User: An arginine sits midway along an arginine-rich strand of my target, a DUF1659 domain-containing protein from Peptococcus simiae. How does my antibody Fv meet that site?
Target: MALTLKSKRLRVAMNVGEDAKGKKRIRSRSFANINFDANESQLHSACTAVASLLTGSPDEFSLVTENVLTAG
Starting Fv: VH: QVQLQESGPGLVKPSQTLSLTCTVSGYSITSGYMWNWIRQHPGKGLEWIGYINDDGDTDYNPSLKSRVTISRDTSKNQFSLKLSSVTAADTAVYYCARLEGYEAYWGQGTLVTVSS VL: DVVMTQSPLSLPVTLGQPASISCRSSQSLVINGALSFLEWFQQRPGQSPRLLIYGISNRASGVPDRFSGSGSGTDFTLKISRVEAEDVGVYYCYQGLLEPQTFGQGTKLEIK

The two are predicted to dock like this:
């Protein structure tokens, strides 16, 4: 069995305040312009840099991948 | 494959509300990405109107924000644009699109004419 | 707002010759040299836009290798090494990092 990478993106979630009920409001942005050779430390540093350009304060950074499972 | 298709009236009278719906197939609008509305005035370039993202949060072009609402119906996998108080200046081809990353998907576009 | 300025706005080209389109952004679109947020779209007559280049220099799926992108922080270039008849249309640069998302004015490529 093998995983074949189908897509890869960074997700930068920003806290942008609260909704009408006082619940934390999260605005997320996704970026697929990743150098595939970048390691996790480089990806985290890039997320930090991107977050500094966005409205709000950082809530969560994630690497999102989609893979096809094949009989490989 | 992901496909987007705009629908709605092609003719709207001044001062009324323009209402368009984008039907998405091949991907759930709650599973990722920002789902955009973009327009193109006759003979002119592209103008971003706003988006609704997979969490249901919205953001709008400040130039239009007072008149724009973007919403979704997740049971039909659709998202919609309402633009209130339209004038002839709102005549344009309206596109829905997913623009993030290495793949972009655009609807075919629908012309909306604002005329008496 | 990030202003995206394209030049030229009209580009007549002889078939088989190279073409070059410039885009300048009012703010940097490159993050730490690792992420690049400049895309090029092509709109053929009567069609919806399609993605040509993402992240400054990466060709989208199905885009011929005669298309290439390059650039740095605020200055970007789309090149077509040998223009073909199917390349007629309007080319837009685009940034989606900073709000509001913005497009260049478009460059109309025509065969002369």
């Amino acid at each position: 069995m093998a995983l074949t990478l189908k897509s890869k993106r960074l997700r930068v979630a920003m806290n942008v305040g609260e909704d009408a009920k006082g619940k934390k409001r999260i605005r997320s942005r996704s970026f697929a312009n990743i150098n595939f050779d970048a390691n996790e430390s480089q990806l985290h540093s890039a997320c930090t840099a991107v977050a500094s350009l966005l409205t709000g304060s950082p809530d969560e950074f994630s690497l999102v991948t989609e893979n096809v499972l094949t009989a490989g | 494959q992901v496909q987007l298709q705009e629908s709605g009236p092609g003719l709207v009278k001044p001062s009324q509300t323009l209402s368009l719906t984008c039907t998405v197939s091949g991907y759930s609008i709650t599973s990722g990405y920002m789902w955009n509305w973009i327009r193109q005035h006759p003979g002119k370039g592209l103008e971003w109107i706003g988006y609704i993202n997979d969490d249901g949060d919205t953001d709008y072009n400040p130039s239009l924000k007072s008149r724009v609402t973007i919403s979704r119906d997740t049971s039909k996998n659709q998202f919609s644009l309402k633009l209130s108080s339209v004038t002839a200046a709102d005549t344009a081809v309206y596109y829905c699109a997913r623009l993030e990353g290495y793949e972009a998907y655009w609807g075919q576009g629908t012309l909306v004419t604002v005329s008496s | 707002d990030v202003v995206m300025t394209q030049s030229p706005l009209s580009l007549p080209v002889t078939l088989g010759q190279p073409a070059s389109i410039s885009c300048r952004s009012s703010q940097s679109l490159v993050i730490n040299g690792a992420l690049s947020f400049l895309e090029w779209f092509q709109q053929r007559p009567g069609q919806s836009p399609r993605l040509l280049i993402y992240g400054i220099s990466n060709r989208a799926s199905g885009v011929p290798d005669r298309f290439s992108g390059s650039g740095s922080g605020t200055d970007f270039t789309l090149k077509i090494s040998r223009v073909e008849a199917e390349d007629v249309g309007v080319y837009y640069c685009y940034q989606g990092l900073l709000e509001p998302q913005t497009f260049g004015q478009g460059t109309k490529l025509e065969i002369k």

Advisor: All structures and outcomes here are computed, and none is measured. H: and L: mark the antibody's heavy and light chains, each numbered sequentially, while target residues have no prefix.

That arginine is Arg29, contacted by H:Met34 and CDR-L3. Acidic CDR-H2 residues pair with Arg11, Arg25 and Arg27. CDR-H3 lies against Ala32, and CDR-L1 covers Phe31 and a helix bearing Ala46, Val50 and Leu53.

User: Is binding worse or better with H:Met34Glu and H:Asp55Glu?

Advisor: Better, as predicted. In CDR-H1, methionine only packs against Arg29, whereas glutamate forms a salt bridge. In CDR-H2, the longer H:Glu55 keeps the Arg11 salt bridge and adds a hydrogen bond to Ser28. Charge matching and reach plausibly both help. This variant becomes the parent, the design that further mutations build on.

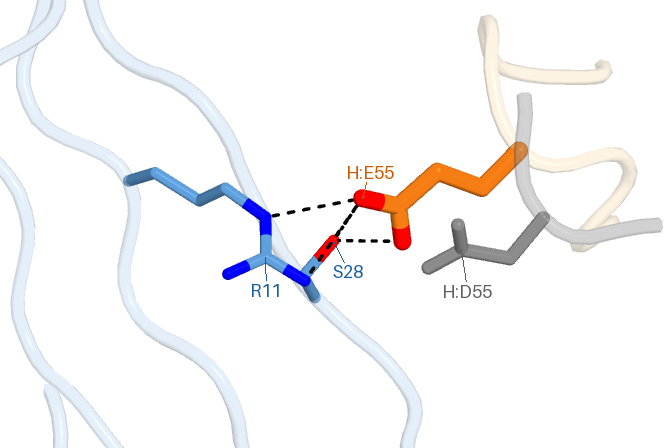
H:Asp55Glu beside Arg11 and Ser28, with the old side chain gray, the new one orange and target residues blue. Throughout, dashed lines are the polar contacts of just the one model drawn; the text goes by what most predictions agree on, which may be fewer bonds.

User: Do H:Glu100Gly and L:Leu35Ile make the binder stickier?

Advisor: Yes, much stickier in the prediction. In CDR-H3, glutamate only grazes the target, while glycine makes a backbone-to-backbone hydrogen bond with Ala32, perhaps because losing the side chain allows a closer approach. In CDR-L1, isoleucine keeps Ala46 but trades Leu10 and Ile34 for Phe31 and Asn33. Either mutation could drive the gain, and both join the parent.

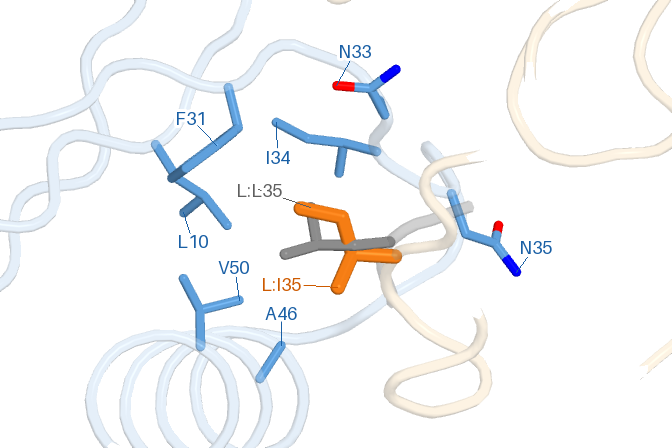
L:Leu35Ile among Leu10, Phe31, Asn33, Ile34 and Ala46.

User: Is the variant with H:Glu34Asp, H:Glu55Asp, H:Gly100Asp and H:Tyr102Gly predicted to bind more strongly?

Advisor: No, it is predicted to bind far more weakly. The shorter acids lose Arg29 at H:34 and Ser28 at H:55. H:Asp100 gives up the Ala32 hydrogen bond, and removing the tyrosine ends its packing on Ala32 and Phe36 and its bond to the Lys8 backbone. The parent stays.

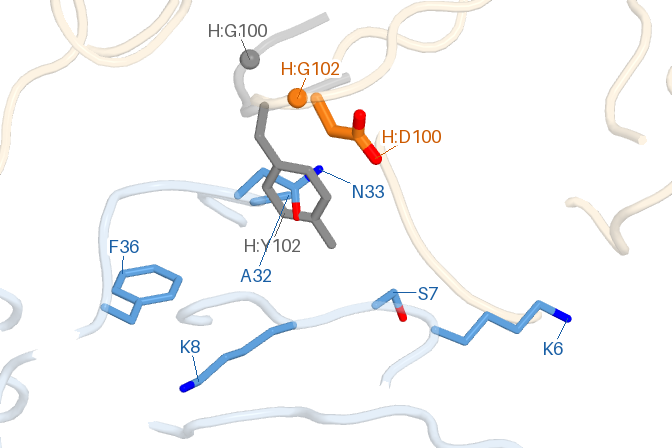
H:Tyr102Gly and H:Gly100Asp near Lys8, Ala32 and Phe36.

User: Do H:Tyr33Ile, L:Ile31Gly, L:Asn32Asp and L:Ser36Phe improve affinity?

Advisor: No, predicted affinity drops sharply. H:33 stops packing against Arg9, while L:31 and L:32 lose their hold on Val50 and Ala46 in the helix. The backbone of L:Phe36 gains a hydrogen bond to Asn33, which apparently cannot offset the lost packing.

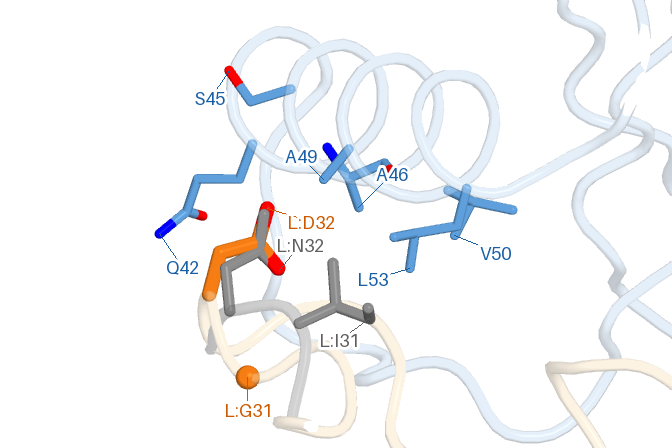
L:Asn32Asp and L:Ile31Gly facing Ser45, Ala46 and Val50.

User: Is the variant with H:Ser31Thr and H:Asp59Tyr the better binder?

Advisor: No, it is predicted to be far worse. Threonine keeps the backbone hydrogen bond to Arg9, and tyrosine packs against Arg27, which aspartate only brushes. These local contacts do not explain the drop, although elsewhere H:Glu34 and H:Tyr102 lose their bonds to the target's backbone.

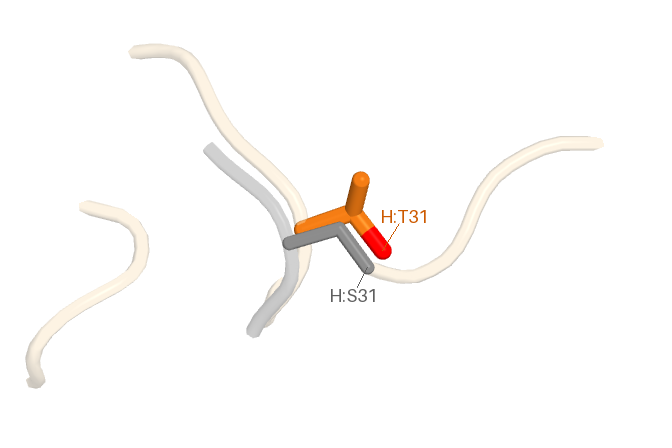
H:Ser31Thr, with no target residue close enough to be drawn.

User: Could L:Gly96Asp and L:Glu99Ile boost binding?

Advisor: No, they are expected to reduce it greatly. Both lie in CDR-L3. L:96 still bonds to Arg29 through its backbone, but isoleucine cannot replace the salt bridge from L:Glu99. The new acid forms no such bridge, suggesting that a charge's placement matters more than its mere presence.

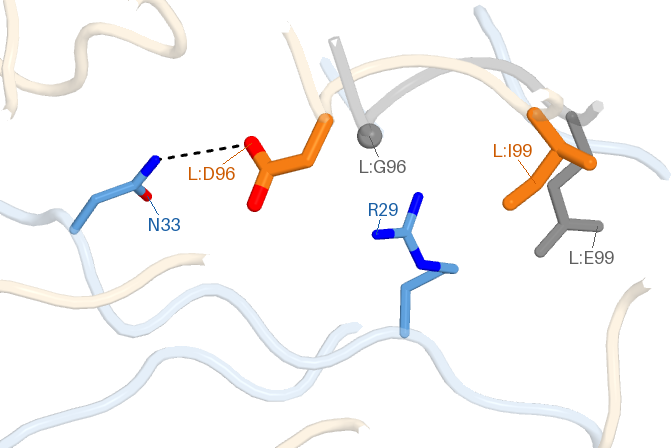
L:Gly96Asp and L:Glu99Ile near Arg29 and Asn33.

User: Is binding worse or better with H:Tyr102Arg and L:Ile31Leu?

Advisor: Worse, by prediction. Leucine extends the helix contact from Val50 to Ala49 and Leu53. Arginine keeps Phe36 but loses the tyrosine's Ala32 packing and Lys8 backbone bond. A positive charge may also be unwelcome near this basic strand.

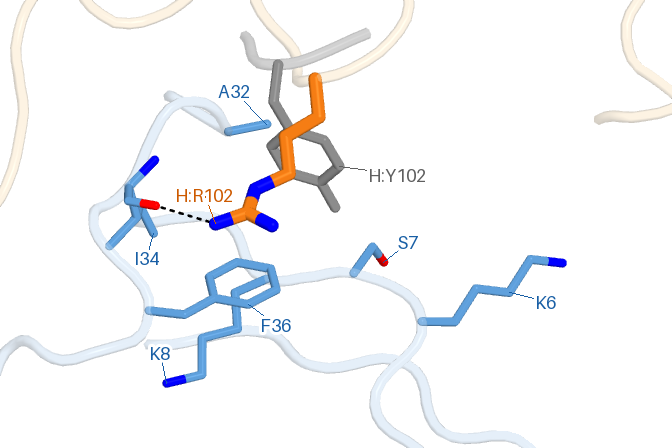
H:Tyr102Arg beside Lys8, Ala32 and Phe36.

User: Do H:Asp57Thr, H:Gly101Ile, L:Asn32Phe and L:Gly33Asn make it stickier?

Advisor: No, it is modelled as far less sticky. H:Thr57 bonds to the Ile26 backbone, H:Ile101 reaches Phe31, and L:Phe32 spreads over Ser45, Ala46 and Ala49. However, L:33 loses its backbone bond to Asn35, and the antibody shifts, with CDR-H2 losing hydrogen bonds to Arg27 and Ser28. The added bulk may displace the existing fit.

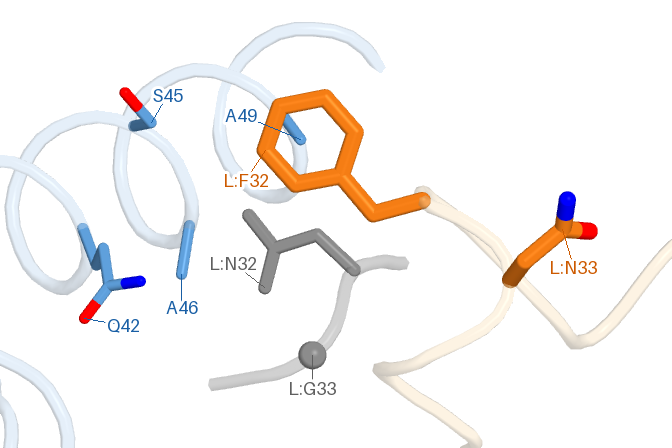
L:Asn32Phe and L:Gly33Asn near Ser45, Ala46 and Ala49.

User: Is the variant with H:Glu55Asp and L:Ile35Leu predicted to bind more strongly?

Advisor: No, far more weakly, according to the prediction. Both restore starting residues. Aspartate keeps Arg11 but loses Ser28, and leucine turns from Phe31 and Asn33 back to Leu10 and Ile34. At least one of these small differences in length or branching seems to matter considerably.

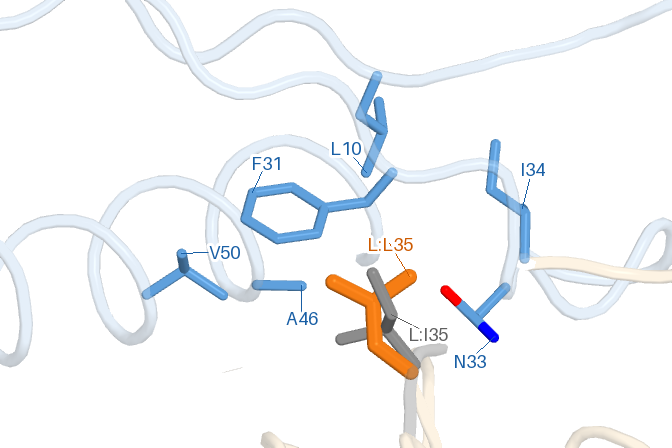
L:Ile35Leu among Leu10, Phe31, Asn33 and Ile34.

User: Do H:Glu34Asp, H:Gly100Asp, L:Ile35Leu and L:Leu98Gln improve affinity?

Advisor: No, computed affinity falls steeply. H:Asp34 loses the Arg29 salt bridge, H:Asp100 loses the Ala32 bond, and L:Leu35 again leaves Phe31. Glutamine at L:98 still packs against Leu53, so the other mutations are likelier causes.

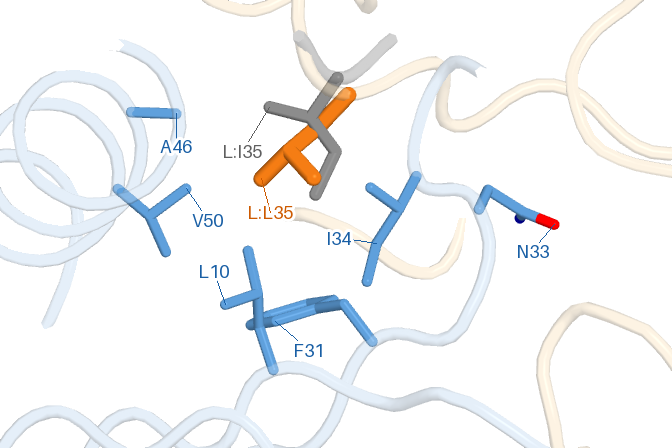
L:Ile35Leu near Leu10, Phe31, Ile34 and Ala46.

User: Is the variant with L:Asn32Arg and L:Glu39Val the better binder?

Advisor: No, it is predicted to be much worse. Arginine trades Ala46 for Ala49 and a hydrogen bond to Ser45. Valine touches Asn33 but cannot hydrogen-bond to it as glutamate does. CDR-H3 also loses its bonds to Ala32 and Lys8, so the cost may extend beyond the mutated sites.

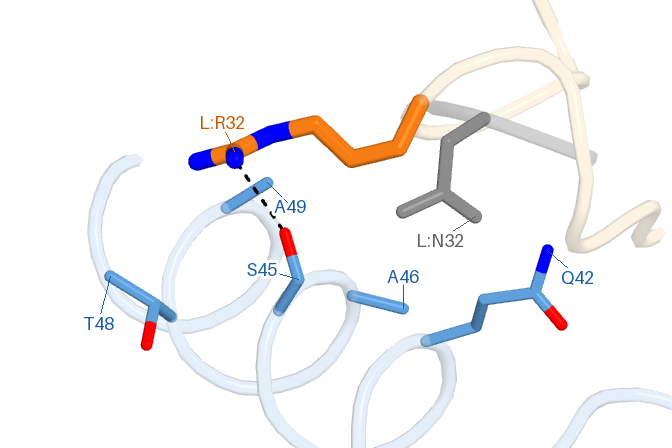
L:Asn32Arg against Ser45, Ala46 and Ala49.

User: Could H:Tyr51Glu, H:Gly100Ser, L:Phe37Tyr and L:Gln101Gly boost binding?

Advisor: No, predicted binding is greatly reduced. Even a small serine at H:100 loses the Ala32 bond. L:Tyr37 keeps Phe31 but loses Val50, perhaps because its hydroxyl suits that nonpolar spot poorly. H:51 and L:101 have little direct contact before or after, yet H:Glu34 loses its salt bridge to Arg29.

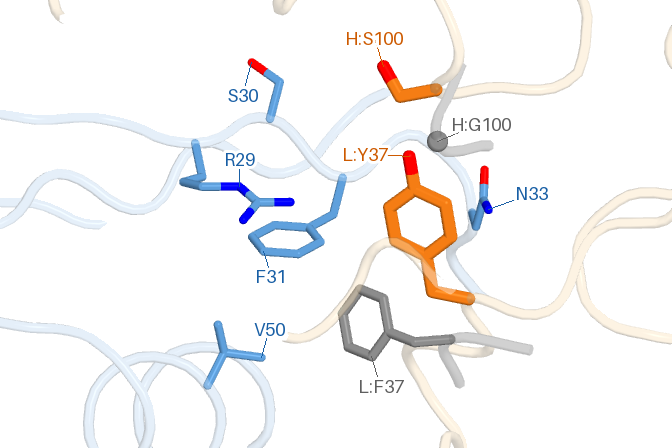
L:Phe37Tyr and H:Gly100Ser around Phe31, Asn33 and Val50.

User: Is binding worse or better with H:Glu34Asp, H:Asp57Ser, H:Tyr102Gly and L:Asn32Asp?

Advisor: Far worse, as modelled. Here H:Asp34 does bridge to Arg29, but lacks glutamate's packing and its bond to the Ser30 backbone. H:Ser57 gains a bond to the Ile26 backbone, while H:Gly102 sheds the tyrosine's contacts and L:Asp32 leaves Ala46. Keeping the salt bridge is apparently not enough.

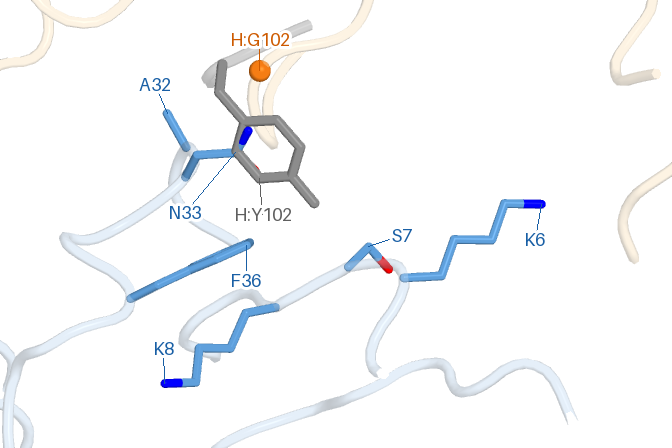
H:Tyr102Gly near Lys8, Ala32 and Phe36.

User: Do H:Tyr51Asp, H:Glu55Tyr, L:Gly96Tyr and L:Leu97Asp make it stickier?

Advisor: No, much less sticky in the model. H:Tyr55 swaps the Arg11 salt bridge and Ser28 hydrogen bond for packing, and H:Asp51 makes no lasting contact. L:Tyr96 gains Phe31 and Asn33, but L:Asp97 loses Phe31 and its backbone bond to Arg29. An acid probably fits poorly beside the nonpolar Leu53 and Leu54.

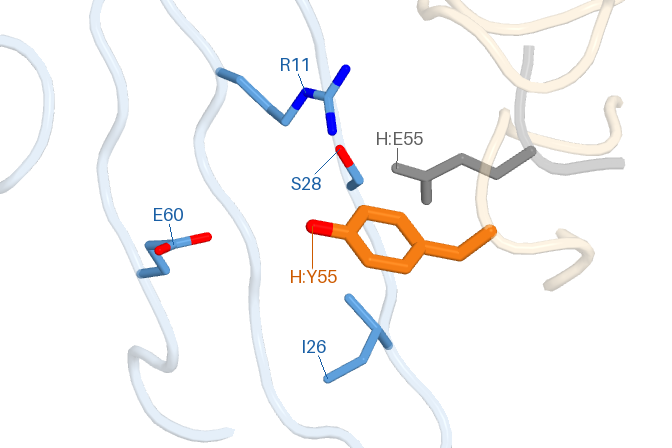
H:Glu55Tyr beside Arg11, Ile26 and Ser28.

User: Is the variant with H:Asn53Ser, H:Asp54Glu, L:Gly33Pro and L:Leu98Gln predicted to bind more strongly?

Advisor: Yes, it is predicted to bind more strongly. Where aspartate makes no lasting contact, H:Glu54 packs against Ser28 and takes over the Arg11 salt bridge from H:Glu55. H:Tyr33 also gains Ser30. Meanwhile H:Ser53 loses a bond to the Ser28 backbone, L:Pro33 loses one to Asn35, and L:Gln98 only brushes Leu53. Glutamate's reach is a plausible explanation, but it is not tested alone. All four mutations enter the parent.

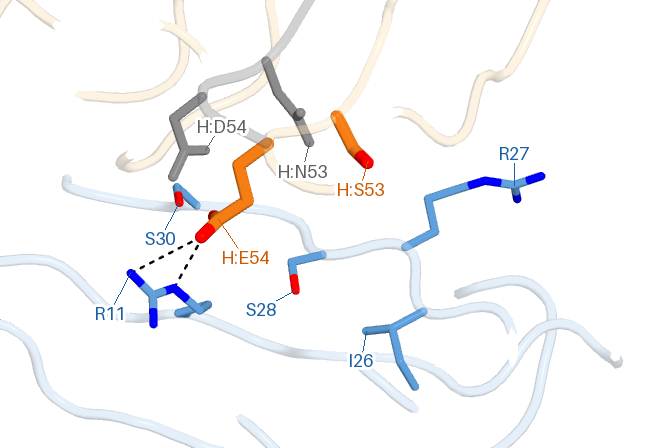
H:Asp54Glu and H:Asn53Ser near Arg11, Ile26 and Ser28.

User: Do H:Ser53Asn and H:Gly100Met improve affinity?

Advisor: No, expected affinity drops sharply. The restored asparagine only grazes Ser28. Methionine packs against Phe31 but forfeits the Ala32 backbone bond, and H:Tyr33 and H:Glu34 lose Ser30. A side chain at H:100 may hold the heavy chain away from the target.

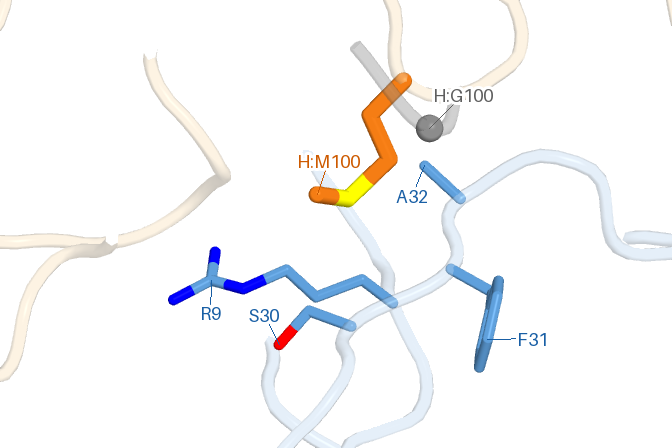
H:Gly100Met near Ser30, Phe31 and Ala32.

User: Is the variant with H:Gly32Leu and H:Glu34Tyr the better binder?

Advisor: No, the prediction is far worse. Leucine adds packing against Arg9 and Glu66, and tyrosine bonds to the backbone from Ser28 to Ser30. But the Arg29 salt bridge disappears, and the neighbouring H:Ser31 and H:Tyr33 lose their backbone bonds, suggesting that CDR-H1 is crowded.

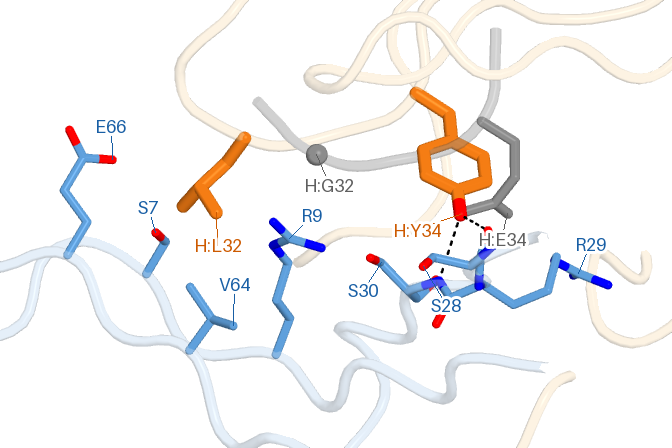
H:Glu34Tyr and H:Gly32Leu among Arg9, Arg29, Ser30 and Glu66.

User: Could L:Ile35Tyr and L:Glu39Val boost binding?

Advisor: No, they are predicted to reduce it. Tyrosine reaches Leu10 and Phe36 but gives up Phe31 and Val50, and the adjacent L:Ser36 loses its backbone pairing with Asn33. Valine removes what is only a faint contact with Asn33 in this parent. As with leucine, leaving Phe31 may be the cost.

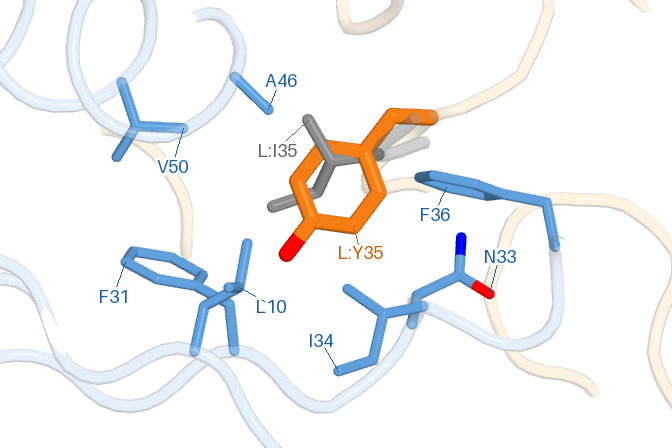
L:Ile35Tyr among Leu10, Phe31, Phe36 and Val50.

User: Which design is best overall, and what does this target want?

Advisor: The best carries H:Met34Glu, H:Asn53Ser, H:Asp54Glu, H:Asp55Glu, H:Glu100Gly, L:Gly33Pro, L:Leu35Ile and L:Leu98Gln. It is predicted to bind far better than the starting Fv, with a confidently modelled interface.

Final Fv: VH: QVQLQESGPGLVKPSQTLSLTCTVSGYSITSGYEWNWIRQHPGKGLEWIGYISEEGDTDYNPSLKSRVTISRDTSKNQFSLKLSSVTAADTAVYYCARLGGYEAYWGQGTLVTVSS VL: DVVMTQSPLSLPVTLGQPASISCRSSQSLVINPAISFLEWFQQRPGQSPRLLIYGISNRASGVPDRFSGSGSGTDFTLKISRVEAEDVGVYYCYQGLQEPQTFGQGTKLEIK

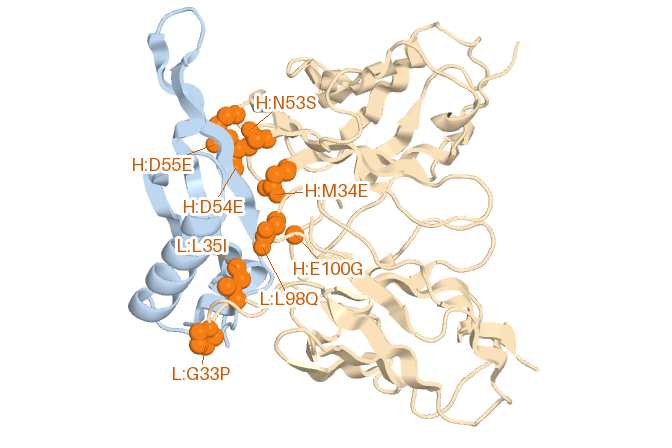
The whole final complex, with the target pale blue, the binder pale orange and side chains that differ from the start as orange spheres.

Because the mutations come in groups, the preference at any single position is an inference. Along the basic strands, the predictions favor acids with enough reach: glutamate at H:34 and L:99 for Arg29, and at H:54 and H:55 for Arg11 and Ser28. H:Asp57 pairs with Arg25 and Arg27.

At the target's loop they favor glycine at H:100, whose backbone meets Ala32, and tyrosine at H:102, spanning Ala32, Phe36 and the Lys8 backbone. H:Tyr33 covers Arg9 and Ser30. Over Phe31 and the helix they favor nonpolar side chains of fitting shape: isoleucine at L:31 and L:35, phenylalanine at L:37 and leucine at L:97.

The predictions argue against shortening those glutamates, adding a side chain at H:100, removing the tyrosines, putting acids against the helix, and adding bulk that gains packing at the expense of existing hydrogen bonds.